# A nanobody against a Phycisphaerae peptidyl-prolyl isomerase

The target was a peptidyl-prolyl cis-trans isomerase from Phycisphaerae, or possibly one domain of it. Enzymes of this class speed up rotation about the peptide bond preceding proline.

Target sequence: METAVAYPQAIIETDKGTITVELWDDVAPNHVKNMLDLGAKGFYDGLGFHRILDNFVIQGGCPNTKEGANGMPGTGGPGYNVNAEFNDKQHEEGVLSMARSADPNSAGSQFFICLSRGGCQHLDGEYTAFGKVIDGMDVVEAIAGVKKDGNGFPEGEMPRMTGGIKAVETA

The site combined strand residues with neighbouring loops and a helical segment. The binder was a 115-residue nanobody (VHH).

Starting design: QVQLVESGGGLVQAGGSLRLSCAASGFPFRYYDMYWYRQAPGKEREWVAAIIVLSGTMEYADSVKGRFTISRDNAKNTVYLQMNSLKPEDTAVYYCYVKAGRDYWGQGTQVTVSA

Backbone model:
Amino acid sequence: METAVAYPQAIIETDKGTITVELWDDVAPNHVKNMLDLGAKGFYDGLGFHRILDNFVIQGGCPNTKEGANGMPGTGGPGYNVNAEFNDKQHEEGVLSMARSADPNSAGSQFFICLSRGGCQHLDGEYTAFGKVIDGMDVVEAIAGVKKDGNGFPEGEMPRMTGGIKAVETA
Amino acid sequence: QVQLVESGGGLVQAGGSLRLSCAASGFPFRYYDMYWYRQAPGKEREWVAAIIVLSGTMEYADSVKGRFTISRDNAKNTVYLQMNSLKPEDTAVYYCYVKAGRDYWGQGTQVTVSA
């Protein structure tokens, strides 16, 4: 009989509702640890989803998205890089994966959530998939539905992780 | 079928400018990272510039930074490379590249920079 794999879980608390994710610490242990460590420090508190591309992704977690920040949204990170942890997880709807520059080993704090398999399948093996939404996909779709400009930047109020990212305590 | 067709190459004097184009088809262009590479005779193909969709950045090799600009027009499915202040060492065949399940390369366009 199958045995269940007990993945750690986290809550992303947003101004549009709560997203619950499971985190694949077997295939992407450093990416999972990075998200949870940054969440525990309050790094994601008030950060926005600054890049929203229809039928593709919602992307957030840049410190330059915090209200009052002086840098350009999308250009910031936690001051260090996380090396790639490419794996066999497919980028399906609801999968969490890490943004990066052209250097595969340049991930920092910015992550994205896939909105469709068709839009994201080309990311398989090229970006580190590290988790998936297990509850609150309607919240993800609400974030995806805001008005945005031609570059995917929200034109009204940017959706924000108002409560940050918090590990779910286990019994 | 994925197709990449480069154009805009030619002969130009040092200090001059050229604009390369890459017409893309056969994939959902807007969501893909796009790259320019080049290959001089007898040398390995080297990366020149990239547009990375998820970072929202345009990135450049150190040898061309400040002189070359990559851009895209999603309505035309076209990637551009504006090359300014050209030097003889920029002489190469320039290739457009995308990873879309597998590696796809254009046929290349020759850029020759005379002294």

Residues are numbered sequentially along each chain, not by an antibody scheme. At the start, the binder's CDR1 met the target's Asp54, Phe56, His122 and Tyr127. CDR2 placed Leu54 in a hydrophobic patch that included the target's Phe56 and Phe112, and also touched the target's Arg51, Gln59, Ser101 and Ala102. CDR3 reached the target's Glu126.

Each candidate carried one edit to the binder and was compared with the current lead, the best design up to that point. All structures and binding effects here were computed, and confirming them would take experiments.

## CDR1 and CDR2 near the target's Arg100

With tryptophan in place of Asp33 in CDR1, predicted affinity decreased sharply. The aspartate had formed a hydrogen bond with the target's Tyr127, and without it the nanobody could not be placed reliably. A bulky indole probably could not stand in for a small hydrogen-bond acceptor here. The starting design remained the current lead.

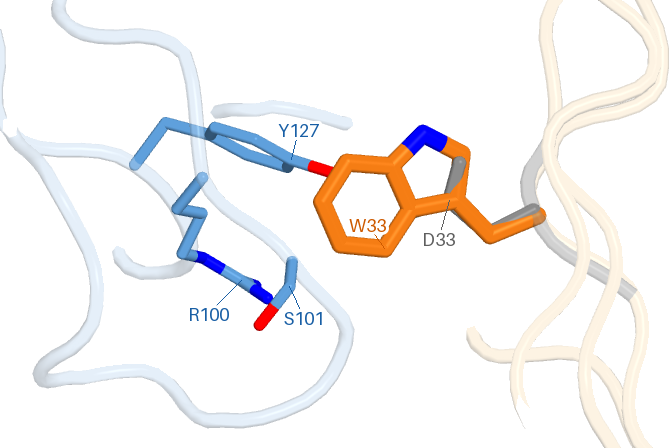
Tryptophan in place of Asp33, laid onto the earlier design's pose near the target's Arg100, Ser101 and Tyr127, with the old side chain gray, the new one orange and target residues blue. The close-ups each come from a single predicted structure, whose polar contacts are dashed; the text goes by what most predictions agree on, which may be fewer bonds.

A candidate with aspartate in place of Ser55 in CDR2 was predicted to bind more weakly. The serine had only grazed the target's Gln59, Gly74, Arg100 and Ser101, yet the replacement left the binding pose uncertain. A carboxylate is costly to strip of water, and the nearby arginine may not have been positioned to compensate. The edit was dropped.

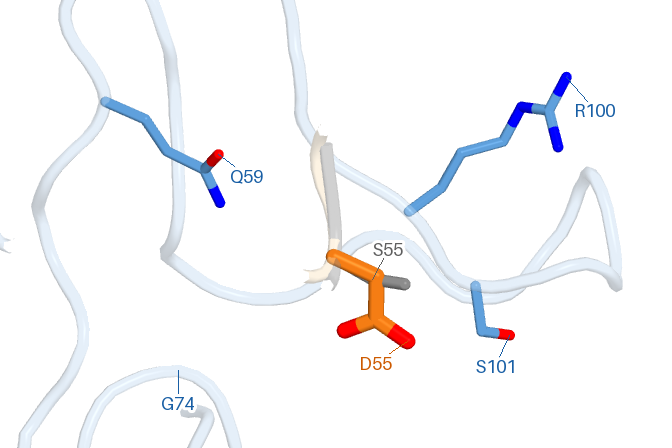
Aspartate in place of Ser55, with the target's Gln59, Gly74, Arg100 and Ser101.

## CDR3 at the target's Glu126

Valine in place of Lys99 in CDR3 was computed to be favorable. The lysine had packed against the target's Glu126 and formed a salt bridge with it, whereas valine kept only the packing. Exposed salt bridges often contribute little, because water competes for both charges and a long side chain must be held still. A compact, β-branched residue may also have steadied the loop. This candidate became the current lead.

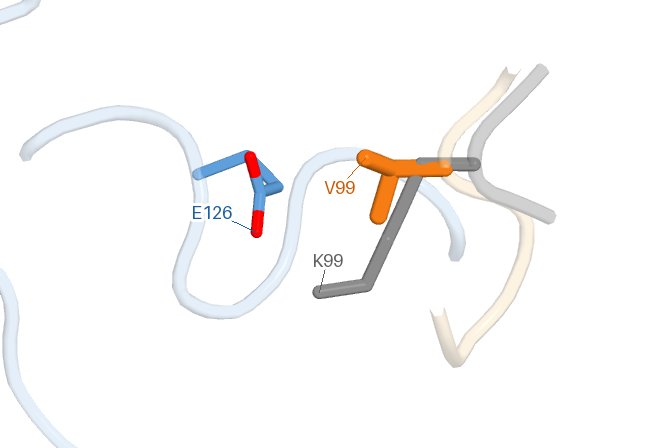
Valine in place of Lys99, beside the target's Glu126.

## CDR1 along the target's Phe56, His122 and Tyr127

Predicted affinity decreased with leucine in place of Tyr32 in CDR1. Both side chains rested against the target's His122, so the contact itself survived. A flat aromatic ring probably suited the imidazole better than a branched aliphatic group did. Tyr32 stayed.

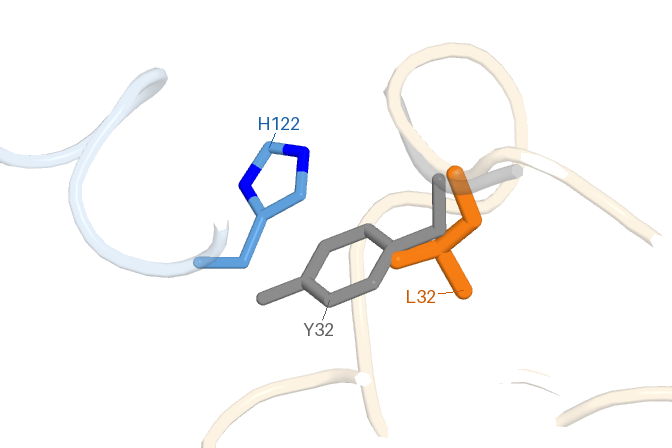
Leucine in place of Tyr32, next to the target's His122.

Glutamate in place of Asp33 was computed to be strongly unfavorable. Where aspartate had hydrogen-bonded to the target's Tyr127, glutamate gave no dependable model of the complex. The two carry the same charge and differ by one methylene, which suggested that the reach of the side chain mattered and that charge alone was not enough. The edit was set aside.

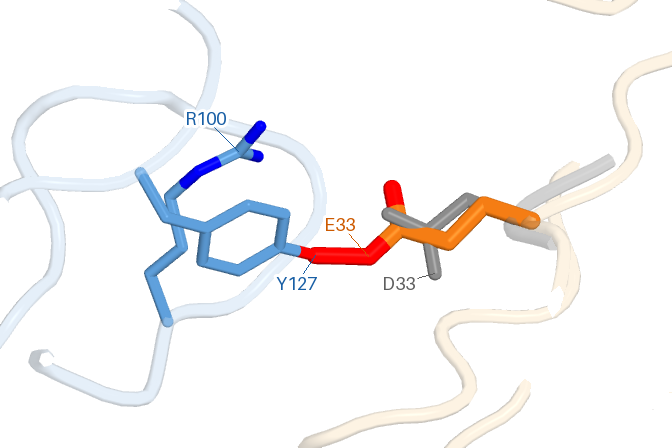
Glutamate in place of Asp33, with the target's Arg100 and Tyr127.

The candidate with leucine in place of Tyr31 in CDR1 was predicted to bind much more weakly. Like the tyrosine, leucine lay against the target's Phe56 and hydrogen-bonded through its backbone to the target's His122. It even added a contact with the target's Gly119. The contacts alone did not explain the loss, though ring-to-ring packing with Phe56 may have been worth more than aliphatic packing. Tyr31 was retained.

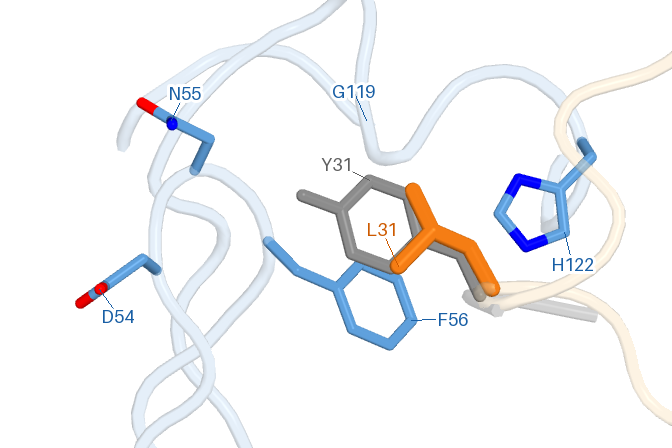
Leucine in place of Tyr31, among the target's Asp54, Asn55, Phe56, Gly119 and His122.

Alanine in place of Tyr31 brought a large decrease in predicted affinity. It still touched the target's Phe56 and kept the backbone bond to His122, but contacts shifted elsewhere. The binder's Ser55 gained a hydrogen bond to the backbone of the target's Arg100, and the binder's Glu59 gained one to the target's Ser101. Meanwhile, Glu59 stopped packing against the target's Ala102, and the binder's Val99 left the target's Glu126.

Together with the leucine result, this suggested that the large ring at binder position 31 helped to seat the nanobody. The current lead was unchanged.

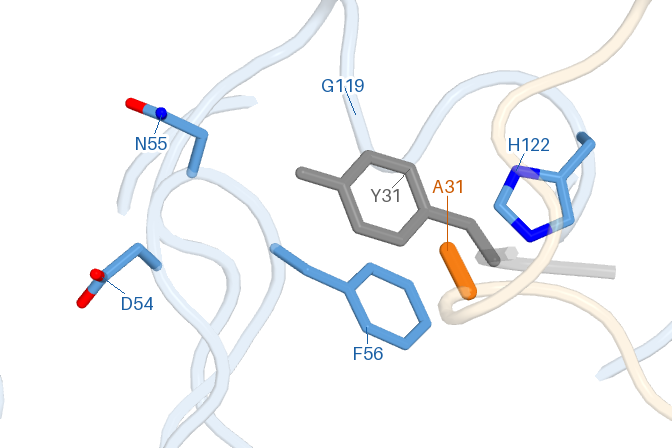
Alanine in place of Tyr31, with the target's Asp54, Asn55, Phe56, Gly119 and His122.

## CDR2 beside the target's Arg51

Aspartate in place of Ser55, this time in the design carrying Val99, was computed to be strongly unfavorable. Here the serine sat in light contact with the target's Arg51, Gly74, Arg100 and Ser101, and aspartate again left the pose unresolved. Even with arginines close by, the position seemed to suit a small neutral residue better than an acid. The serine was kept.

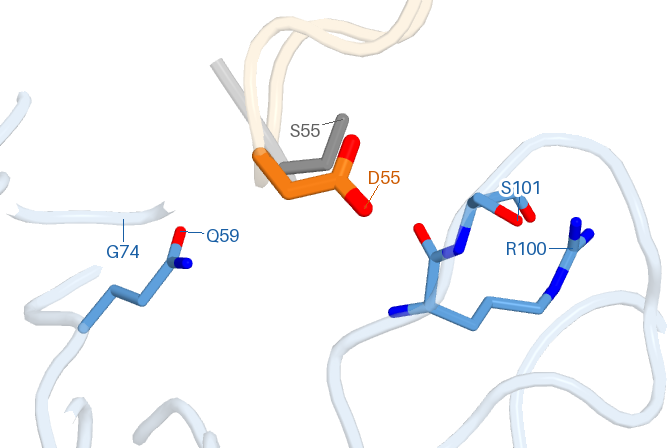
Aspartate in place of Ser55, near the target's Gln59, Gly74, Arg100 and Ser101.

With asparagine in place of Gly56 in CDR2, predicted affinity increased. Glycine had scarcely reached the target's Arg51, while asparagine packed against it. Asparagine tolerates many of the turn conformations that glycine adopts, so it plausibly added contact surface without straining the loop. The current lead now carried both Val99 and Asn56.

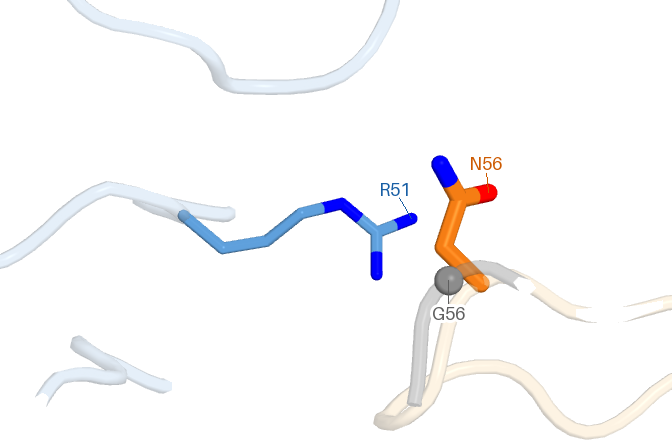
Asparagine in place of Gly56, beside the target's Arg51.

## CDR1 against the target's His122

Histidine in place of Tyr32 left predicted affinity essentially unchanged. It lay against the target's His122 as the tyrosine had. This fitted the idea that a flat ring mattered at this position, even a smaller and more polar one. Since it offered no clear gain, the current lead kept its tyrosine.

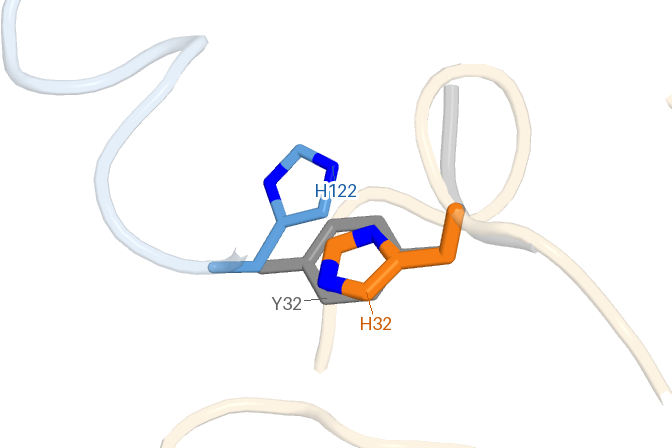
Histidine in place of Tyr32, next to the target's His122.

A candidate with serine in place of Tyr32 was predicted to bind more weakly. The short side chain only brushed the target's His122, and new packing between the binder's Leu54 and the target's Gln59 apparently did not make up the difference. A hydroxyl without the ring seemed insufficient, and the edit was not carried forward.

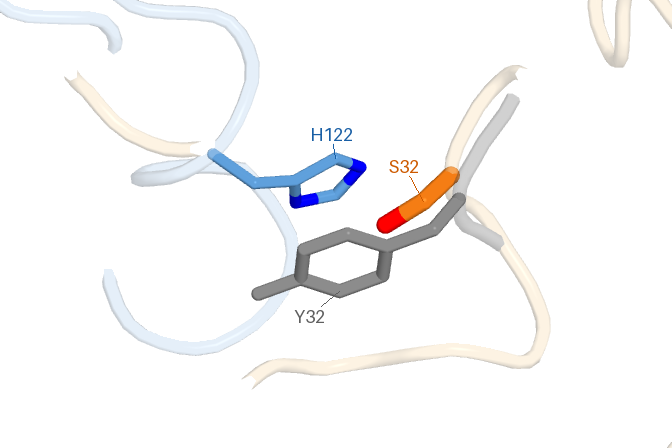
Serine in place of Tyr32, with the target's His122.

## The CDR2 residues preceding Leu54

Predicted affinity decreased steeply with leucine in place of Ile52 in CDR2. Isoleucine had packed against the target's Ser101 and Ala102, but its isomer produced no trustworthy pose. The two are alike in size and hydrophobicity, so the position of the branch was the likely cause, either through the fit against this target loop or through the shape of CDR2. Ile52 stayed.

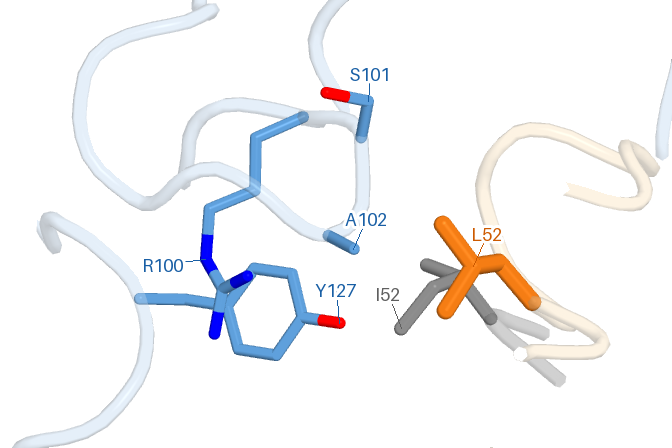
Leucine in place of Ile52, among the target's Arg100, Ser101, Ala102 and Tyr127.

Phenylalanine in place of Val53 in CDR2 was computed to be highly unfavorable. Valine had made a backbone hydrogen bond to the target's Arg51, and the edited nanobody had no well-defined position on the target. Phenylalanine could in principle form the same bond, so its bulk may have kept the backbone from approaching closely enough. The valine was retained.

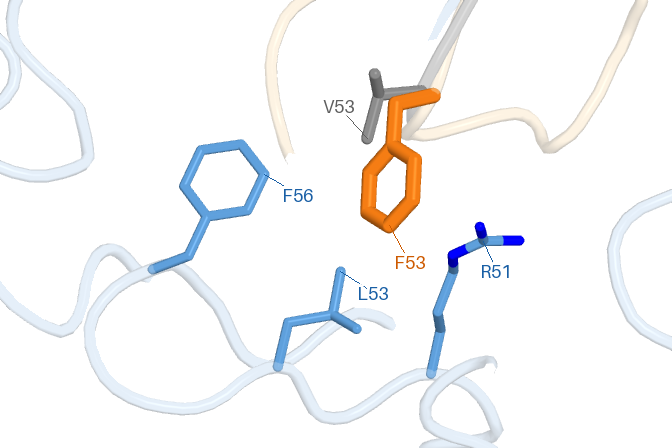
Phenylalanine in place of Val53, with the target's Arg51, Leu53 and Phe56.

## CDR3 near the target's helical segment

The candidate with aspartate in place of Ala100 in CDR3 was predicted to bind more tightly. Alanine had made no consistent contact with the target, whereas aspartate formed a hydrogen bond with the target's Gln121. The binder's Tyr32 also gained a hydrogen bond to that glutamine. A glutamine amide can both donate and accept, so it probably tied CDR1 and CDR3 into a small polar network. Asp100 joined Val99 and Asn56 in the current lead.

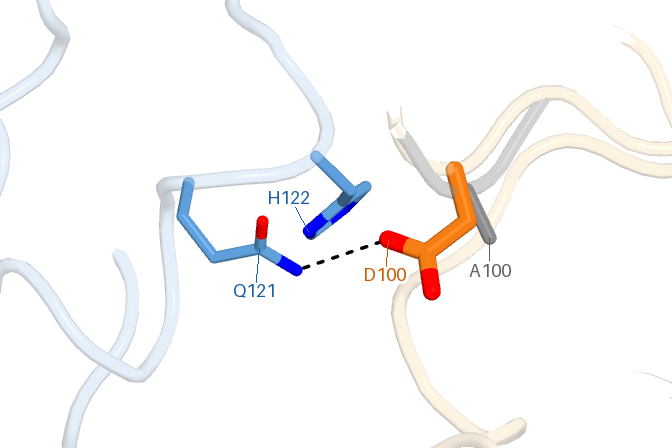
Aspartate in place of Ala100, beside the target's Gln121 and His122.

## The base of CDR2 at the target's Ala102

Proline in place of Ala50 caused a large decrease in predicted affinity. Alanine had only skimmed the target's Ala102, while proline packed against it, as did the binder's Tyr35. However, the binder's Leu54 lost its backbone hydrogen bond to the target's Gln59 and its packing with Tyr127. It instead made a backbone-to-backbone bond with the target's Arg100 and packed against Leu123. The binder's Asn56 also came away from the target's Arg51.

Proline restricts the backbone and lacks an amide hydrogen, so it probably distorted CDR2 at a cost greater than the new contacts repaid. The edit was dropped.

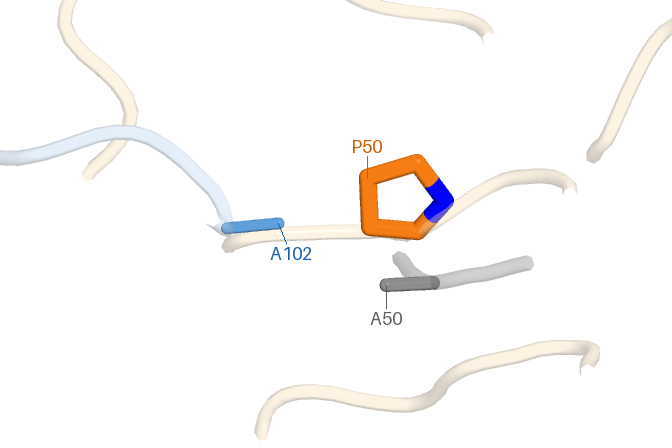
Proline in place of Ala50, next to the target's Ala102.

## CDR3 and CDR1 at the target's Gln121 and Tyr127

Tyrosine in place of Asp100 was computed to be strongly unfavorable. The aspartate had hydrogen-bonded to the target's Gln121, and with tyrosine the complex could not be modelled with confidence. Because the earlier alanine had supported a pose without that bond, the size of the ring was probably part of the problem. Asp100 stayed.

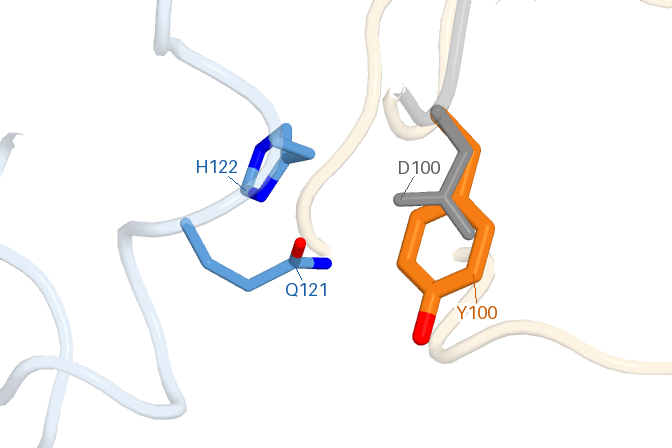
Tyrosine in place of Asp100, laid onto the earlier design's pose near the target's Gln121 and His122.

With leucine in place of Asp33, the nanobody was predicted to bind far more weakly. Leucine resembles aspartate in shape but cannot hydrogen-bond to the target's Tyr127, and no reliable pose emerged. Taken with tryptophan and glutamate, this suggested that the position needed both a short side chain and polar chemistry. The aspartate was kept.

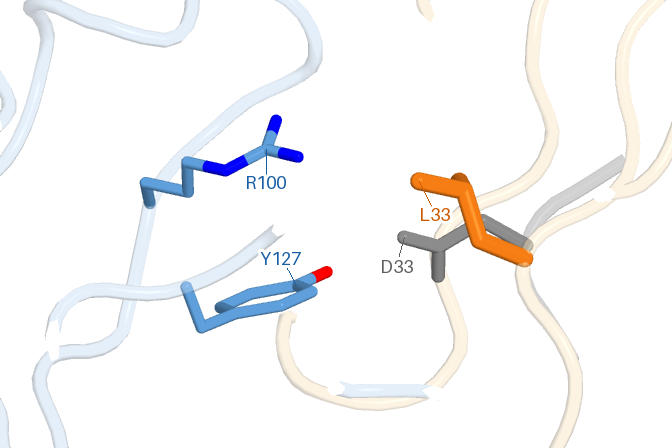
Leucine in place of Asp33, with the target's Arg100 and Tyr127.

Leucine in place of Tyr32, now in the design carrying Asp100, decreased predicted affinity again. It preserved packing against the target's His122 but could not make the tyrosine's hydrogen bond to the target's Gln121. The binder's Asp100 lost its own bond to Gln121 and packed against His122 instead, which suggested that the tyrosine helped to organize this network. The current lead stood.

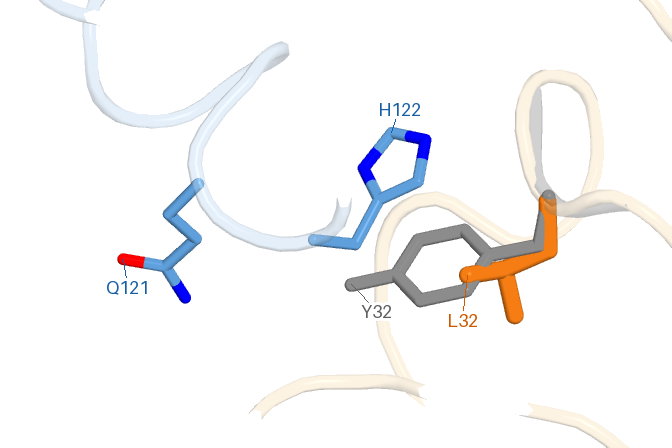
Leucine in place of Tyr32, beside the target's Gln121 and His122.

## The whole interface

The best design carried valine in place of Lys99, asparagine in place of Gly56 and aspartate in place of Ala100. It was predicted to bind much more tightly than the starting design, and its interface was modelled with confidence.

Final design: QVQLVESGGGLVQAGGSLRLSCAASGFPFRYYDMYWYRQAPGKEREWVAAIIVLSNTMEYADSVKGRFTISRDNAKNTVYLQMNSLKPEDTAVYYCYVVDGRDYWGQGTQVTVSA

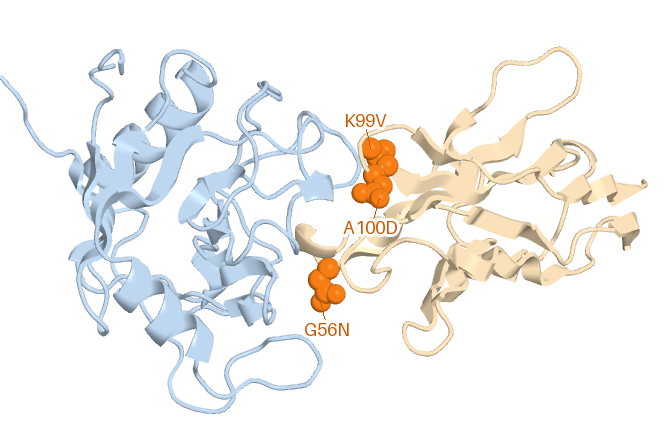
The whole final complex, with the target pale blue, the binder pale orange and the side chains that differ from the start shown as orange spheres.

In CDR1, the predictions favored tyrosine at binder position 31, against the target's Leu53 and Phe56, and aspartate at 33, bonded to the target's Tyr127. Position 32 suited a ring against the target's His122. Histidine matched tyrosine there, though it was tried only before the Gln121 network formed.

In CDR2, they favored β-branched Ile52 against the target's Ser101 and Ala102, compact Val53 and neutral Asn56 at the target's Arg51, and a small, uncharged residue at binder position 55. The binder's Leu54 sat against the target's Phe56, Phe112 and Tyr127, and its Glu59 against Ser101 and Ala102, but neither was varied. In CDR3, valine was preferred to lysine beside the target's Glu126, and a short hydrogen-bond acceptor at binder position 100 suited the target's Gln121.

On the binder, the predictions argued against removing the rings at 31 and 32, replacing Asp33 even with glutamate, and putting proline at 50, leucine at 52, aspartate at 55 or large aromatics at 53 and 100. Overall, they favored preserving the close fit of CDR1 and CDR2 and adding modest polar side chains where the binder had made little contact.